# Nanobody edits against a SnoaL-like protein from the Mycobacterium simiae complex

The nanobody covered a surface of this SnoaL-like domain-containing protein formed by two helical segments and neighbouring loops, where aromatic and aliphatic side chains lay among polar ones. All structures and outcomes described here were predicted by computation, and none was measured in an assay.

Target sequence: MTELNHPQPQLVFDIVDTMDVDKLATLFAEGARVVFGNQAPYVGQEAIKRGAKDFFDTIAGLKHTLMRVWEVGDDTIAHVEATYQRKDGTEVSLPVATIYHTNGDGKIDDYRVFFDVTPIYM

Starting nanobody: QVQLVETGGGLVQPGGSLKLSCAASGSDSPFLIMGWYRQAPGKQRELVATMLKFGGIKSEDSVKGRFTISRDNAKNTVYLQMNSLKPEDTAVYYCNAVLIKDVDKHYWGQGTQVTVSS

Predicted structure:
Amino acid sequence: MTELNHPQPQLVFDIVDTMDVDKLATLFAEGARVVFGNQAPYVGQEAIKRGAKDFFDTIAGLKHTLMRVWEVGDDTIAHVEATYQRKDGTEVSLPVATIYHTNGDGKIDDYRVFFDVTPIYM
Amino acid sequence: QVQLVETGGGLVQPGGSLKLSCAASGSDSPFLIMGWYRQAPGKQRELVATMLKFGGIKSEDSVKGRFTISRDNAKNTVYLQMNSLKPEDTAVYYCNAVLIKDVDKHYWGQGTQVTVSS
């Protein structure tokens, strides 16, 4: 008996680290909501891809290092260290909390990234 | 060609308020950074406040609590609400912008004069 209720955090972040908006979109349910920092939600596949592309276009690379995970029902809470490579060749690592909810089909329908984006650019 | 047009400068008494606006045009790419710098006579241009498309803000300490930056991303417009103005705020205020597609290139407006005087 195999329990396949939701995507494993390491797999989720490996896909995000590709910076490939089409691969990223495969994680999400049709009407999923993504909240990035303090921004208004991106709702649905097209808005999520557009928002992700806008962010990815500002950086040269991305790597999540998984620090700790909690699973509470269908919610996954991950503390990660996210390393952002800048276009000028420098990088910055930031603490990030990511919380996602997985629906009955194994798709993420709510994905929230809690962090301060400012040190990437300022 | 990117163009930045500042408005809202003028003469105001100490303690007064002004709201600056800067409308950006000439690019299909969204703006990552929009913000304000100022240059007083005989001084170097200095940061006043900047704002990221993604919501981060950085402000000079001397204006915190008095100046508020905001953006309307749909209009590619950044605002600076300046309250409790002091004579030392007198300067030419310049709009600054950076495109998502070219994060290393800063664009500048022509500037708008703010004068705080009795």
């Amino acid at each position: 008996m195999t329990e396949l209720n939701h995507p494993q955090p390491q797999l989720v972040f490996d896909i995000v680290d590709t910076m490939d908006v089409d691969k990223l979109a495969t994680l999400f349910a049709e009407g999923a909501r993504v909240v990035f920092g303090n921004q208004a939600p991106y709702v649905g596949q097209e808005a999520i891809k557009r928002g992700a592309k806008d962010f990815f276009d500002t950086i040269a690379g991305l790597k999540h290092t998984l620090m700790r995970v909690w699973e509470v029902g269908d919610d996954t809470i991950a503390h990660v260290e996210a390393t952002y490579q800048r276009k000028d060749g420098t990088e910055v690592s930031l603490p990030v909390a990511t919380i996602y909810h997985t629906n009955g089909d194994g798709k993420i329908d709510d994905y929230r990234v809690f962090f301060d984006v400012t040190p990437i650019y300022m | 060609q990117v163009q930045l047009v500042e408005t809202g400068g003028g003469l105001v008494q100490p303690g007064g308020s002004l709201k600056l606006s800067c409308a950006a045009s000439g690019s299909d790419s969204p703006f990552l950074i929009m913000g304000w710098y100022r240059q007083a006579p005989g001084k170097q241009r200095e940061l006043v406040a900047t704002m990221l498309k993604f919501g981060g803000i950085k402000s000079e300490d001397s204006v915190k609590g008095r100046f508020t930056i905001s953006r309307d991303n749909a209009k590619n417009t950044v605002y600076l609400q300046m309250n409790s103005l002091k004579p030392e705020d007198t300067a030419v205020y310049y709009c600054n912008a950076v495109l998502i597609k070219d994060v290393d290139k800063h664009y500048w407006g022509q500037g708008t004069q703010v004068t705080v005087s009795s």

Residues are numbered sequentially along each chain, rather than by an antibody scheme. Initially, the binder's CDR2 lay against the target's Gln39, Phe55, Val117, Tyr121 and Met122, with a salt bridge to Asp54. CDR1 met the target's Thr58 and Tyr121, while CDR3 reached Asp54, Asp57, Thr58 and Lys87. Each design was made from, and compared with, the best one so far, called the parent.

## Design 1: F54W

The CDR2 edit F54W ranked higher than the starting nanobody. Phe54 had packed against the target's Gln39, Phe55, Val117 and Tyr121. Tryptophan kept all of these, reached Phe36 as well, and gained a backbone hydrogen bond to Gln39. The larger indole probably filled this aromatic site more completely. This design became the parent.

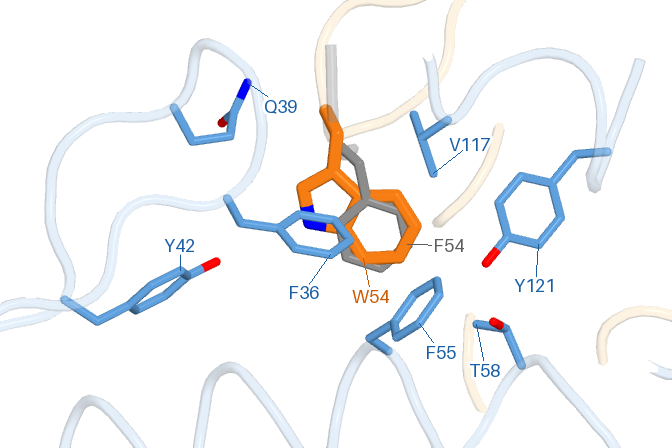
F54W among target Phe36, Gln39, Tyr42, Phe55, Thr58, Val117 and Tyr121, with the old side chain gray, the new one orange and target residues blue. Here and below, any dashes link polar atoms that lie close in one sampled model; the description keeps to bonds found in a majority of the models.

## Design 2: K53S

K53S, in CDR2, was predicted to impair binding severely. Lys53 only grazed the target's Gln39 and Asp54 in the parent, yet the serine variant could not be docked with confidence. Such light contact explains little, although the positive charge may have mattered near the acidic Asp54.

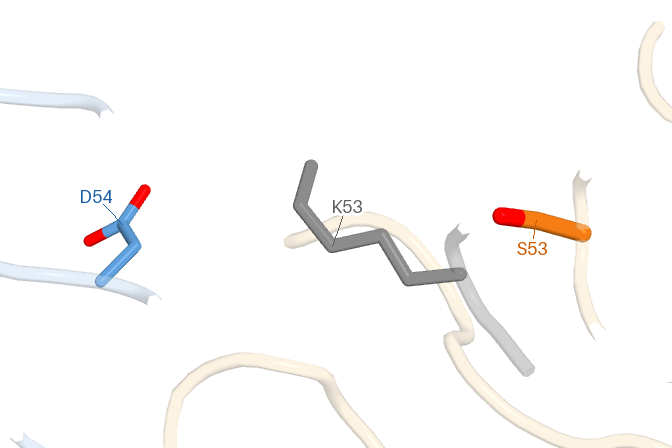
K53S beside target Asp54.

## Design 3: L52N and I100N

With L52N in CDR2 and I100N in CDR3, the design ranked far lower. Leu52 had rested on the target's Val117, Thr118, Tyr121 and Met122, and Ile100 on Asp54 and Thr58. No reliable complex emerged for the variant. Polar amides presumably substituted poorly for hydrocarbon packing, but neither edit could be blamed individually.

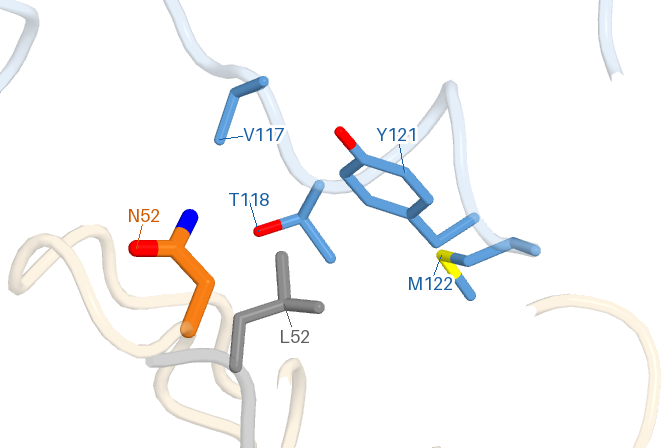
L52N near target Val117, Thr118, Tyr121 and Met122.

## Design 4: G55Y

Predicted affinity was lower with G55Y in CDR2. Tyrosine packed against the target's Gln39, which glycine had merely brushed, but the binder's Trp54 lost its backbone hydrogen bond to that residue. Accommodating a side chain here may have shifted the loop.

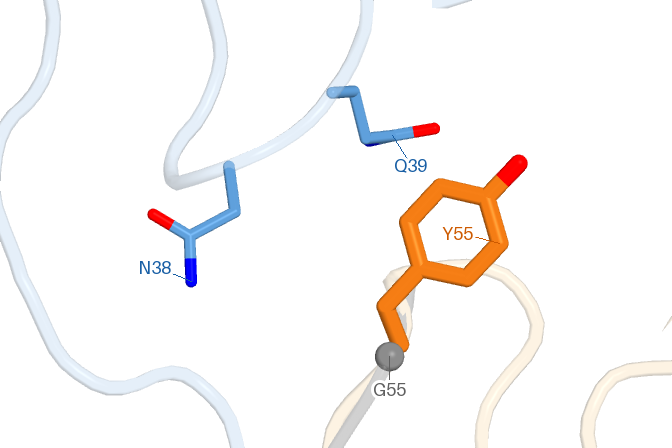
G55Y beside target Asn38 and Gln39.

## Design 5: G56R

G56R, at the next CDR2 position, was far inferior by the score. Gly56 had lightly touched the target's Thr118 and Met122, and with arginine the binder's placement became uncertain. The loop may have needed either the small size or the backbone freedom of glycine.

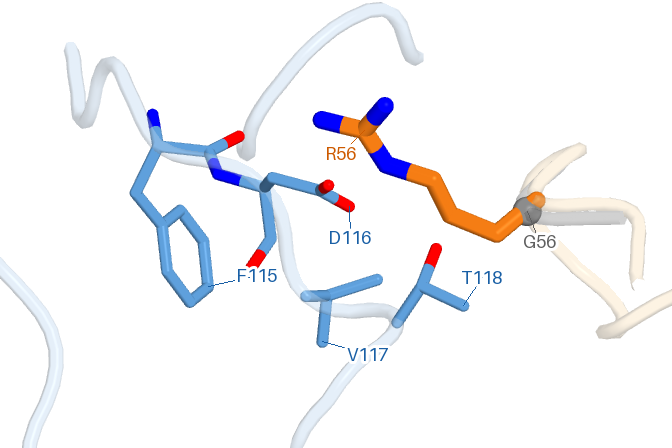
G56R, laid onto the parent's pose, near target Phe115, Asp116, Val117 and Thr118.

## Design 6: K53I

The CDR2 edit K53I ranked far below the parent. Isoleucine made no consistent contact in place of lysine's faint ones with the target's Gln39 and Asp54, and the binder's Trp54 lost its backbone hydrogen bond to Gln39. Since serine had also fared badly, lysine's charge or its influence on loop shape seemed important.

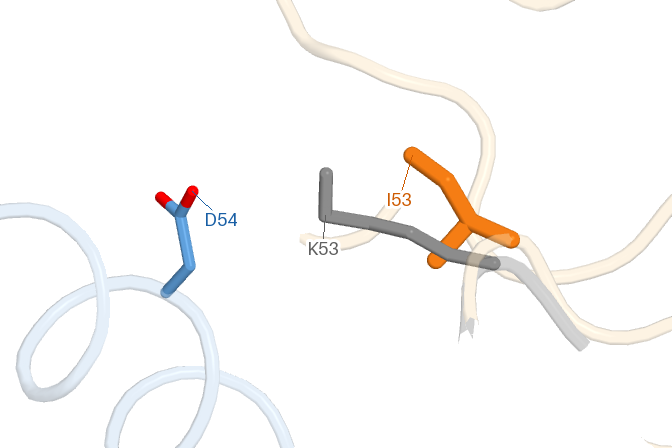
K53I beside target Asp54.

## Design 7: L32M

In CDR1, L32M gave a much lower predicted affinity. Methionine packed against the target's Thr58 and Tyr121 just as leucine had, while the binder's Trp54 exchanged contact with Val117 for contact with Thr58. These modest changes did not account for so large a drop.

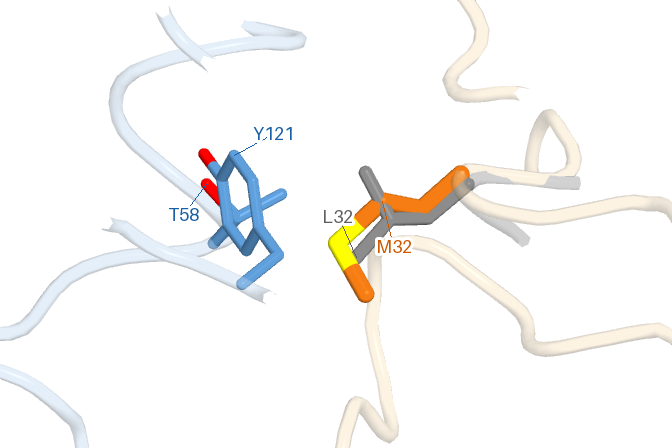
L32M against target Thr58 and Tyr121.

## Design 8: G56Y

G56Y, in CDR2, was predicted to impair binding. Where glycine had made little contact, tyrosine hydrogen-bonded to the backbone of the target's Asn38 and packed against Val117 and Thr118. However, the binder's Leu52 lost those same packing partners, and its Thr50 lost Met122. The ring apparently displaced existing contacts in making its own.

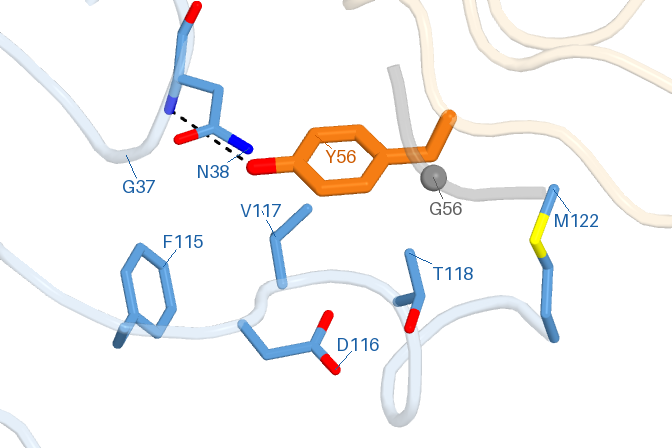
G56Y among target Gly37, Asn38, Phe115, Asp116, Val117, Thr118 and Met122.

## Design 9: L32T

The design carrying L32T in CDR1 ranked lower. The shorter threonine scarcely reached the target's Thr58 and Tyr121, where leucine had packed. The binder's Ile100 gained Tyr121 but lost Asp54, while Thr50 lost Met122 and Leu52 lost Thr118. An underfilled position may have let the surrounding interface slip.

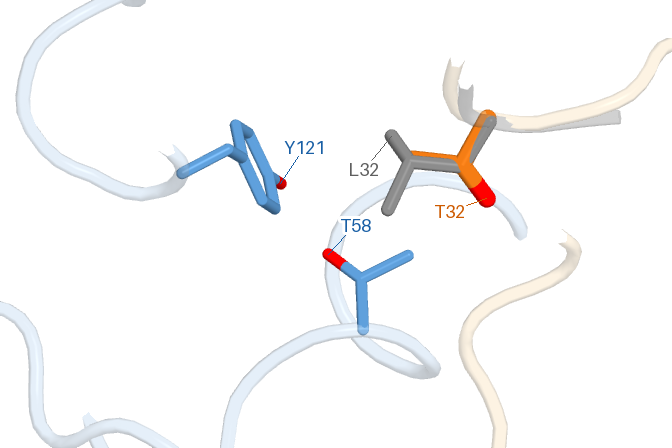
L32T near target Thr58 and Tyr121.

## Design 10: W54T

Predicted affinity fell steeply with W54T in CDR2. Trp54 had engaged the target's Phe36, Gln39, Phe55, Val117 and Tyr121, and threonine left the binder without a dependable pose. So small a side chain probably could not span the site occupied by the indole.

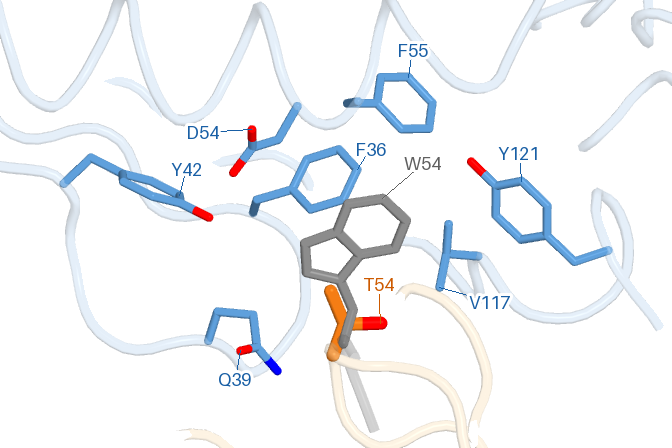
W54T, laid onto the parent's pose, among target Phe36, Gln39, Tyr42, Asp54, Phe55, Val117 and Tyr121.

## Design 11: M51W and G56D

Together, the CDR2 edits M51W and G56D were predicted to improve binding. Met51 had grazed the target's Met122, whereas Trp51 had no persistent target contact. Asp56 replaced glycine's light contacts with a hydrogen bond to the target's Asn38.

Elsewhere, the binder's Trp54 gained a hydrogen bond to Tyr42 and packing against Thr58. The binder's Ile33 gained Met122 as Lys58 lost it, and Leu32 lost Thr58. The loop appeared to have settled differently, though this comparison could not assign the gain to either edit. Both were carried into the new parent.

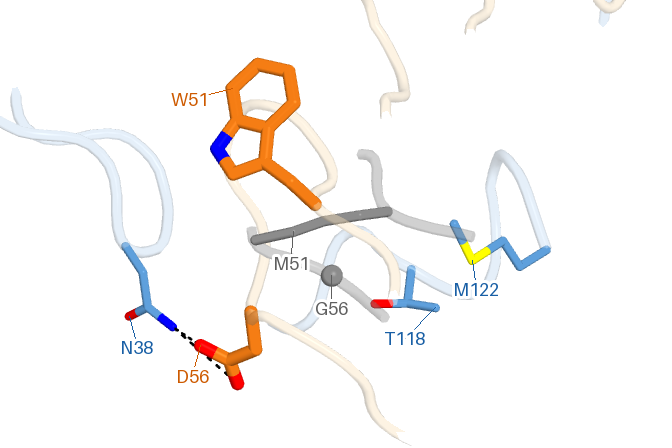
G56D and M51W with target Asn38, Thr118 and Met122.

## Design 12: P30L and L32N

The CDR1 pair P30L and L32N ranked far lower. Pro30 had only skimmed the target's Asp54, while Leu32 packed against Tyr121, and the variant had no well-defined docking position. Losing proline's rigidity, losing leucine's nonpolar surface, or both could have been responsible.

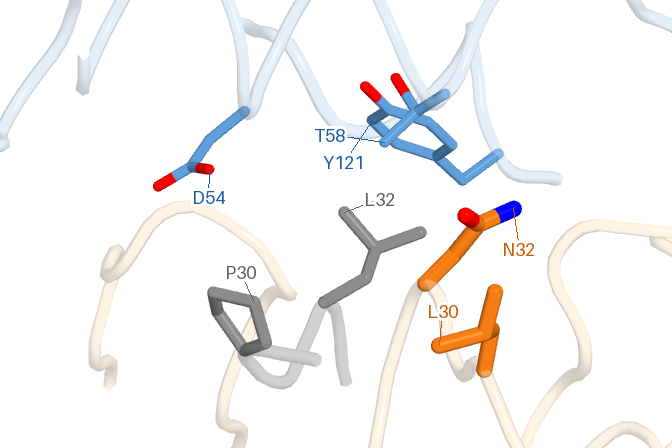
L32N and P30L near target Asp54, Thr58 and Tyr121.

## Design 13: W54I

By the score, W54I in CDR2 was greatly inferior. In this parent, Trp54 packed against the target's Phe36, Gln39, Asp54, Phe55, Thr58 and Tyr121, hydrogen-bonded to Tyr42, and made backbone hydrogen bonds with Asn38 and Gln39. Isoleucine yielded no trustworthy complex, suggesting that hydrophobicity without a broad ring was insufficient.

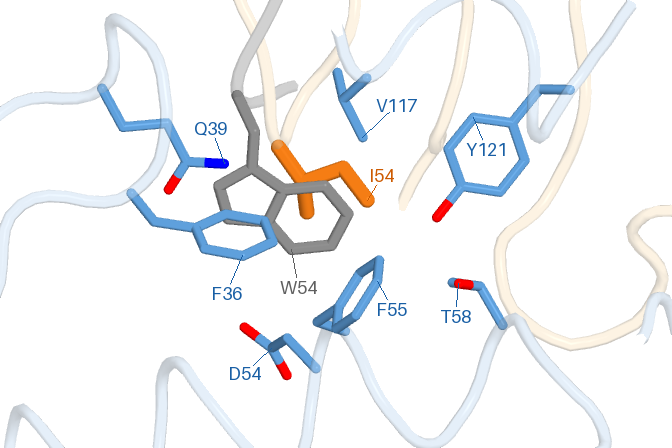
W54I among target Phe36, Gln39, Asp54, Phe55, Thr58, Val117 and Tyr121.

## Design 14: G55W

G55W, in CDR2, was predicted to impair binding greatly. Gly55 had sat in light contact with the target's Asn38 and Val117, and the tryptophan variant could not be placed reliably. As with tyrosine, the result suggested that this part of the loop tolerated bulk poorly.

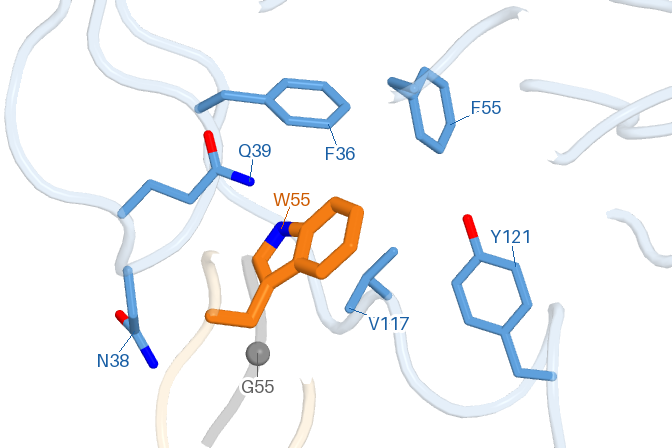
G55W among target Phe36, Asn38, Gln39, Phe55, Val117 and Tyr121.

## Design 15: W54Y

The CDR2 edit W54Y also ranked far lower. Tyrosine packed against the target's Phe36, Gln39, Phe55, Val117 and Tyr121 and hydrogen-bonded to the Phe55 backbone, while the binder's Leu32 regained Thr58. Missing were tryptophan's packing against Asp54 and Thr58 and its hydrogen bonds with Asn38, Gln39 and Tyr42. The site seemed to favor the indole's particular shape and bonding over aromaticity in general.

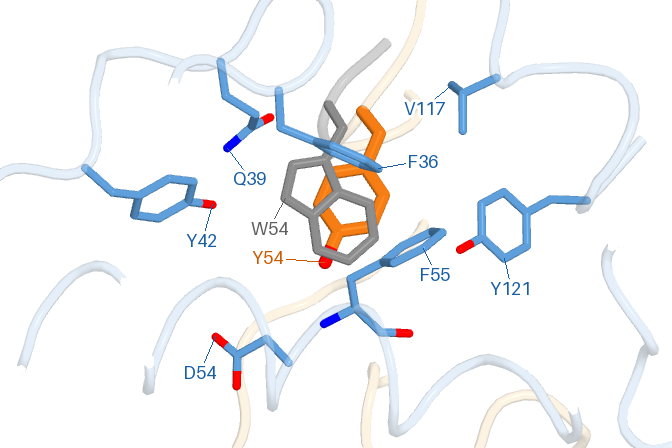
W54Y among target Phe36, Gln39, Tyr42, Asp54, Phe55, Val117 and Tyr121.

## Design 16: D56G

Predicted affinity was higher with D56G, which restored the original CDR2 glycine. Aspartate's hydrogen bond to the target's Asn38 gave way to a faint contact, but the binder's Gly55 gained a backbone hydrogen bond to Asn38. Glycine may have let the main chain approach more favorably.

This design became the parent. It differed from design 1 only by M51W, so that edit was beneficial without aspartate. Because Trp51 had shown no lasting target contact, it probably acted indirectly, perhaps by supporting CDR2.

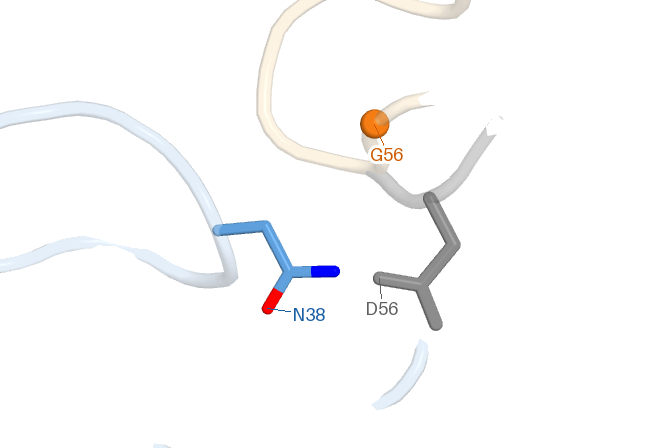
D56G beside target Asn38.

## Design 17: L52I

L52I, in CDR2, left the ranking essentially unchanged. Isoleucine kept leucine's contacts with the target's Thr118 and Tyr121 and traded Val117 for Met122. The binder's Leu47 gained Met122 as Ile33 lost it, and Leu32 gained Thr58. This largely nonpolar patch appeared to accept either isomer, and the parent was retained.

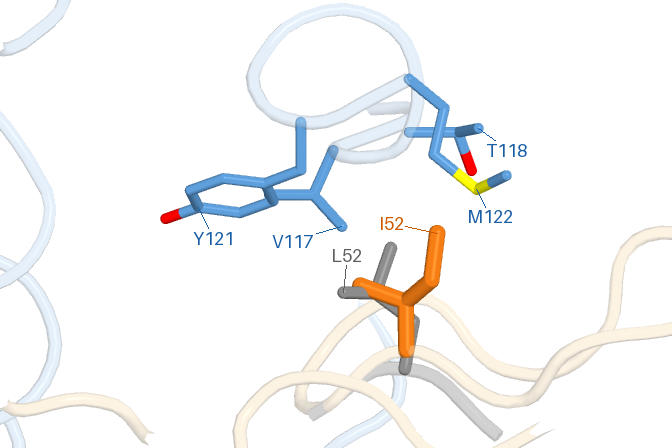
L52I against target Val117, Thr118, Tyr121 and Met122.

## Design 18: L32F

In CDR1, L32F was inferior by the score. Phenylalanine kept leucine's packing against the target's Tyr121 and added Thr58, while the binder's Ile33 also reached Tyr121. These added contacts did not explain the decline, although the methionine and threonine results likewise pointed to a preference for leucine's shape.

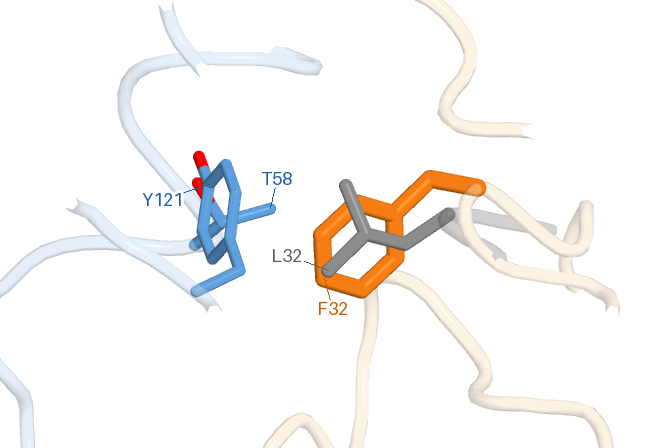
L32F against target Thr58 and Tyr121.

## The final design and what the target favors

Design 16 was the best overall. It differed from the start by M51W and F54W, ranked far higher, and had a confidently predicted interface.

Final nanobody: QVQLVETGGGLVQPGGSLKLSCAASGSDSPFLIMGWYRQAPGKQRELVATWLKWGGIKSEDSVKGRFTISRDNAKNTVYLQMNSLKPEDTAVYYCNAVLIKDVDKHYWGQGTQVTVSS

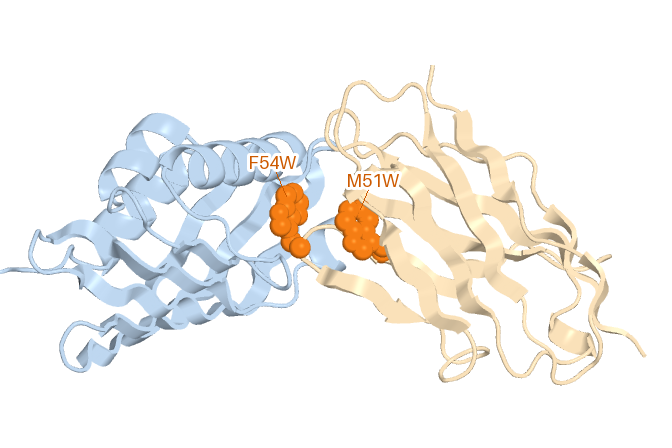
The whole final complex, with the target pale blue, the binder pale orange and side chains that differ from the start as orange spheres.

The predictions favored an interface centered on tryptophan at binder position 54. It packed against the target's Phe36, Gln39, Asp54, Phe55, Thr58 and Tyr121, hydrogen-bonded to Tyr42, and paired its backbone with that of Asn38. Phenylalanine ranked lower there, and tyrosine, isoleucine and threonine far lower. Nearby, the binder did best with glycines at 55 and 56, lysine at 53 and tryptophan at 51, the last apparently in a supporting role.

The target's Val117, Thr118 and Tyr121 suited leucine at binder position 52, with isoleucine about equal, and Tyr121 was best met by leucine at 32. The binder's Ile33 and Thr50 covered Met122. In CDR3, Ile100 lay against the target's Asp54 and Thr58, and Val103 against Thr58 and Lys87, though neither was edited alone. The binder's Asp104 remained near the target's Asp88, a possible repulsion that went untested.

The predictions argued against replacing Trp54 or Lys53, making the aliphatic contact residues polar, or adding side chains at binder positions 55 and 56, even ones that formed new contacts with the target.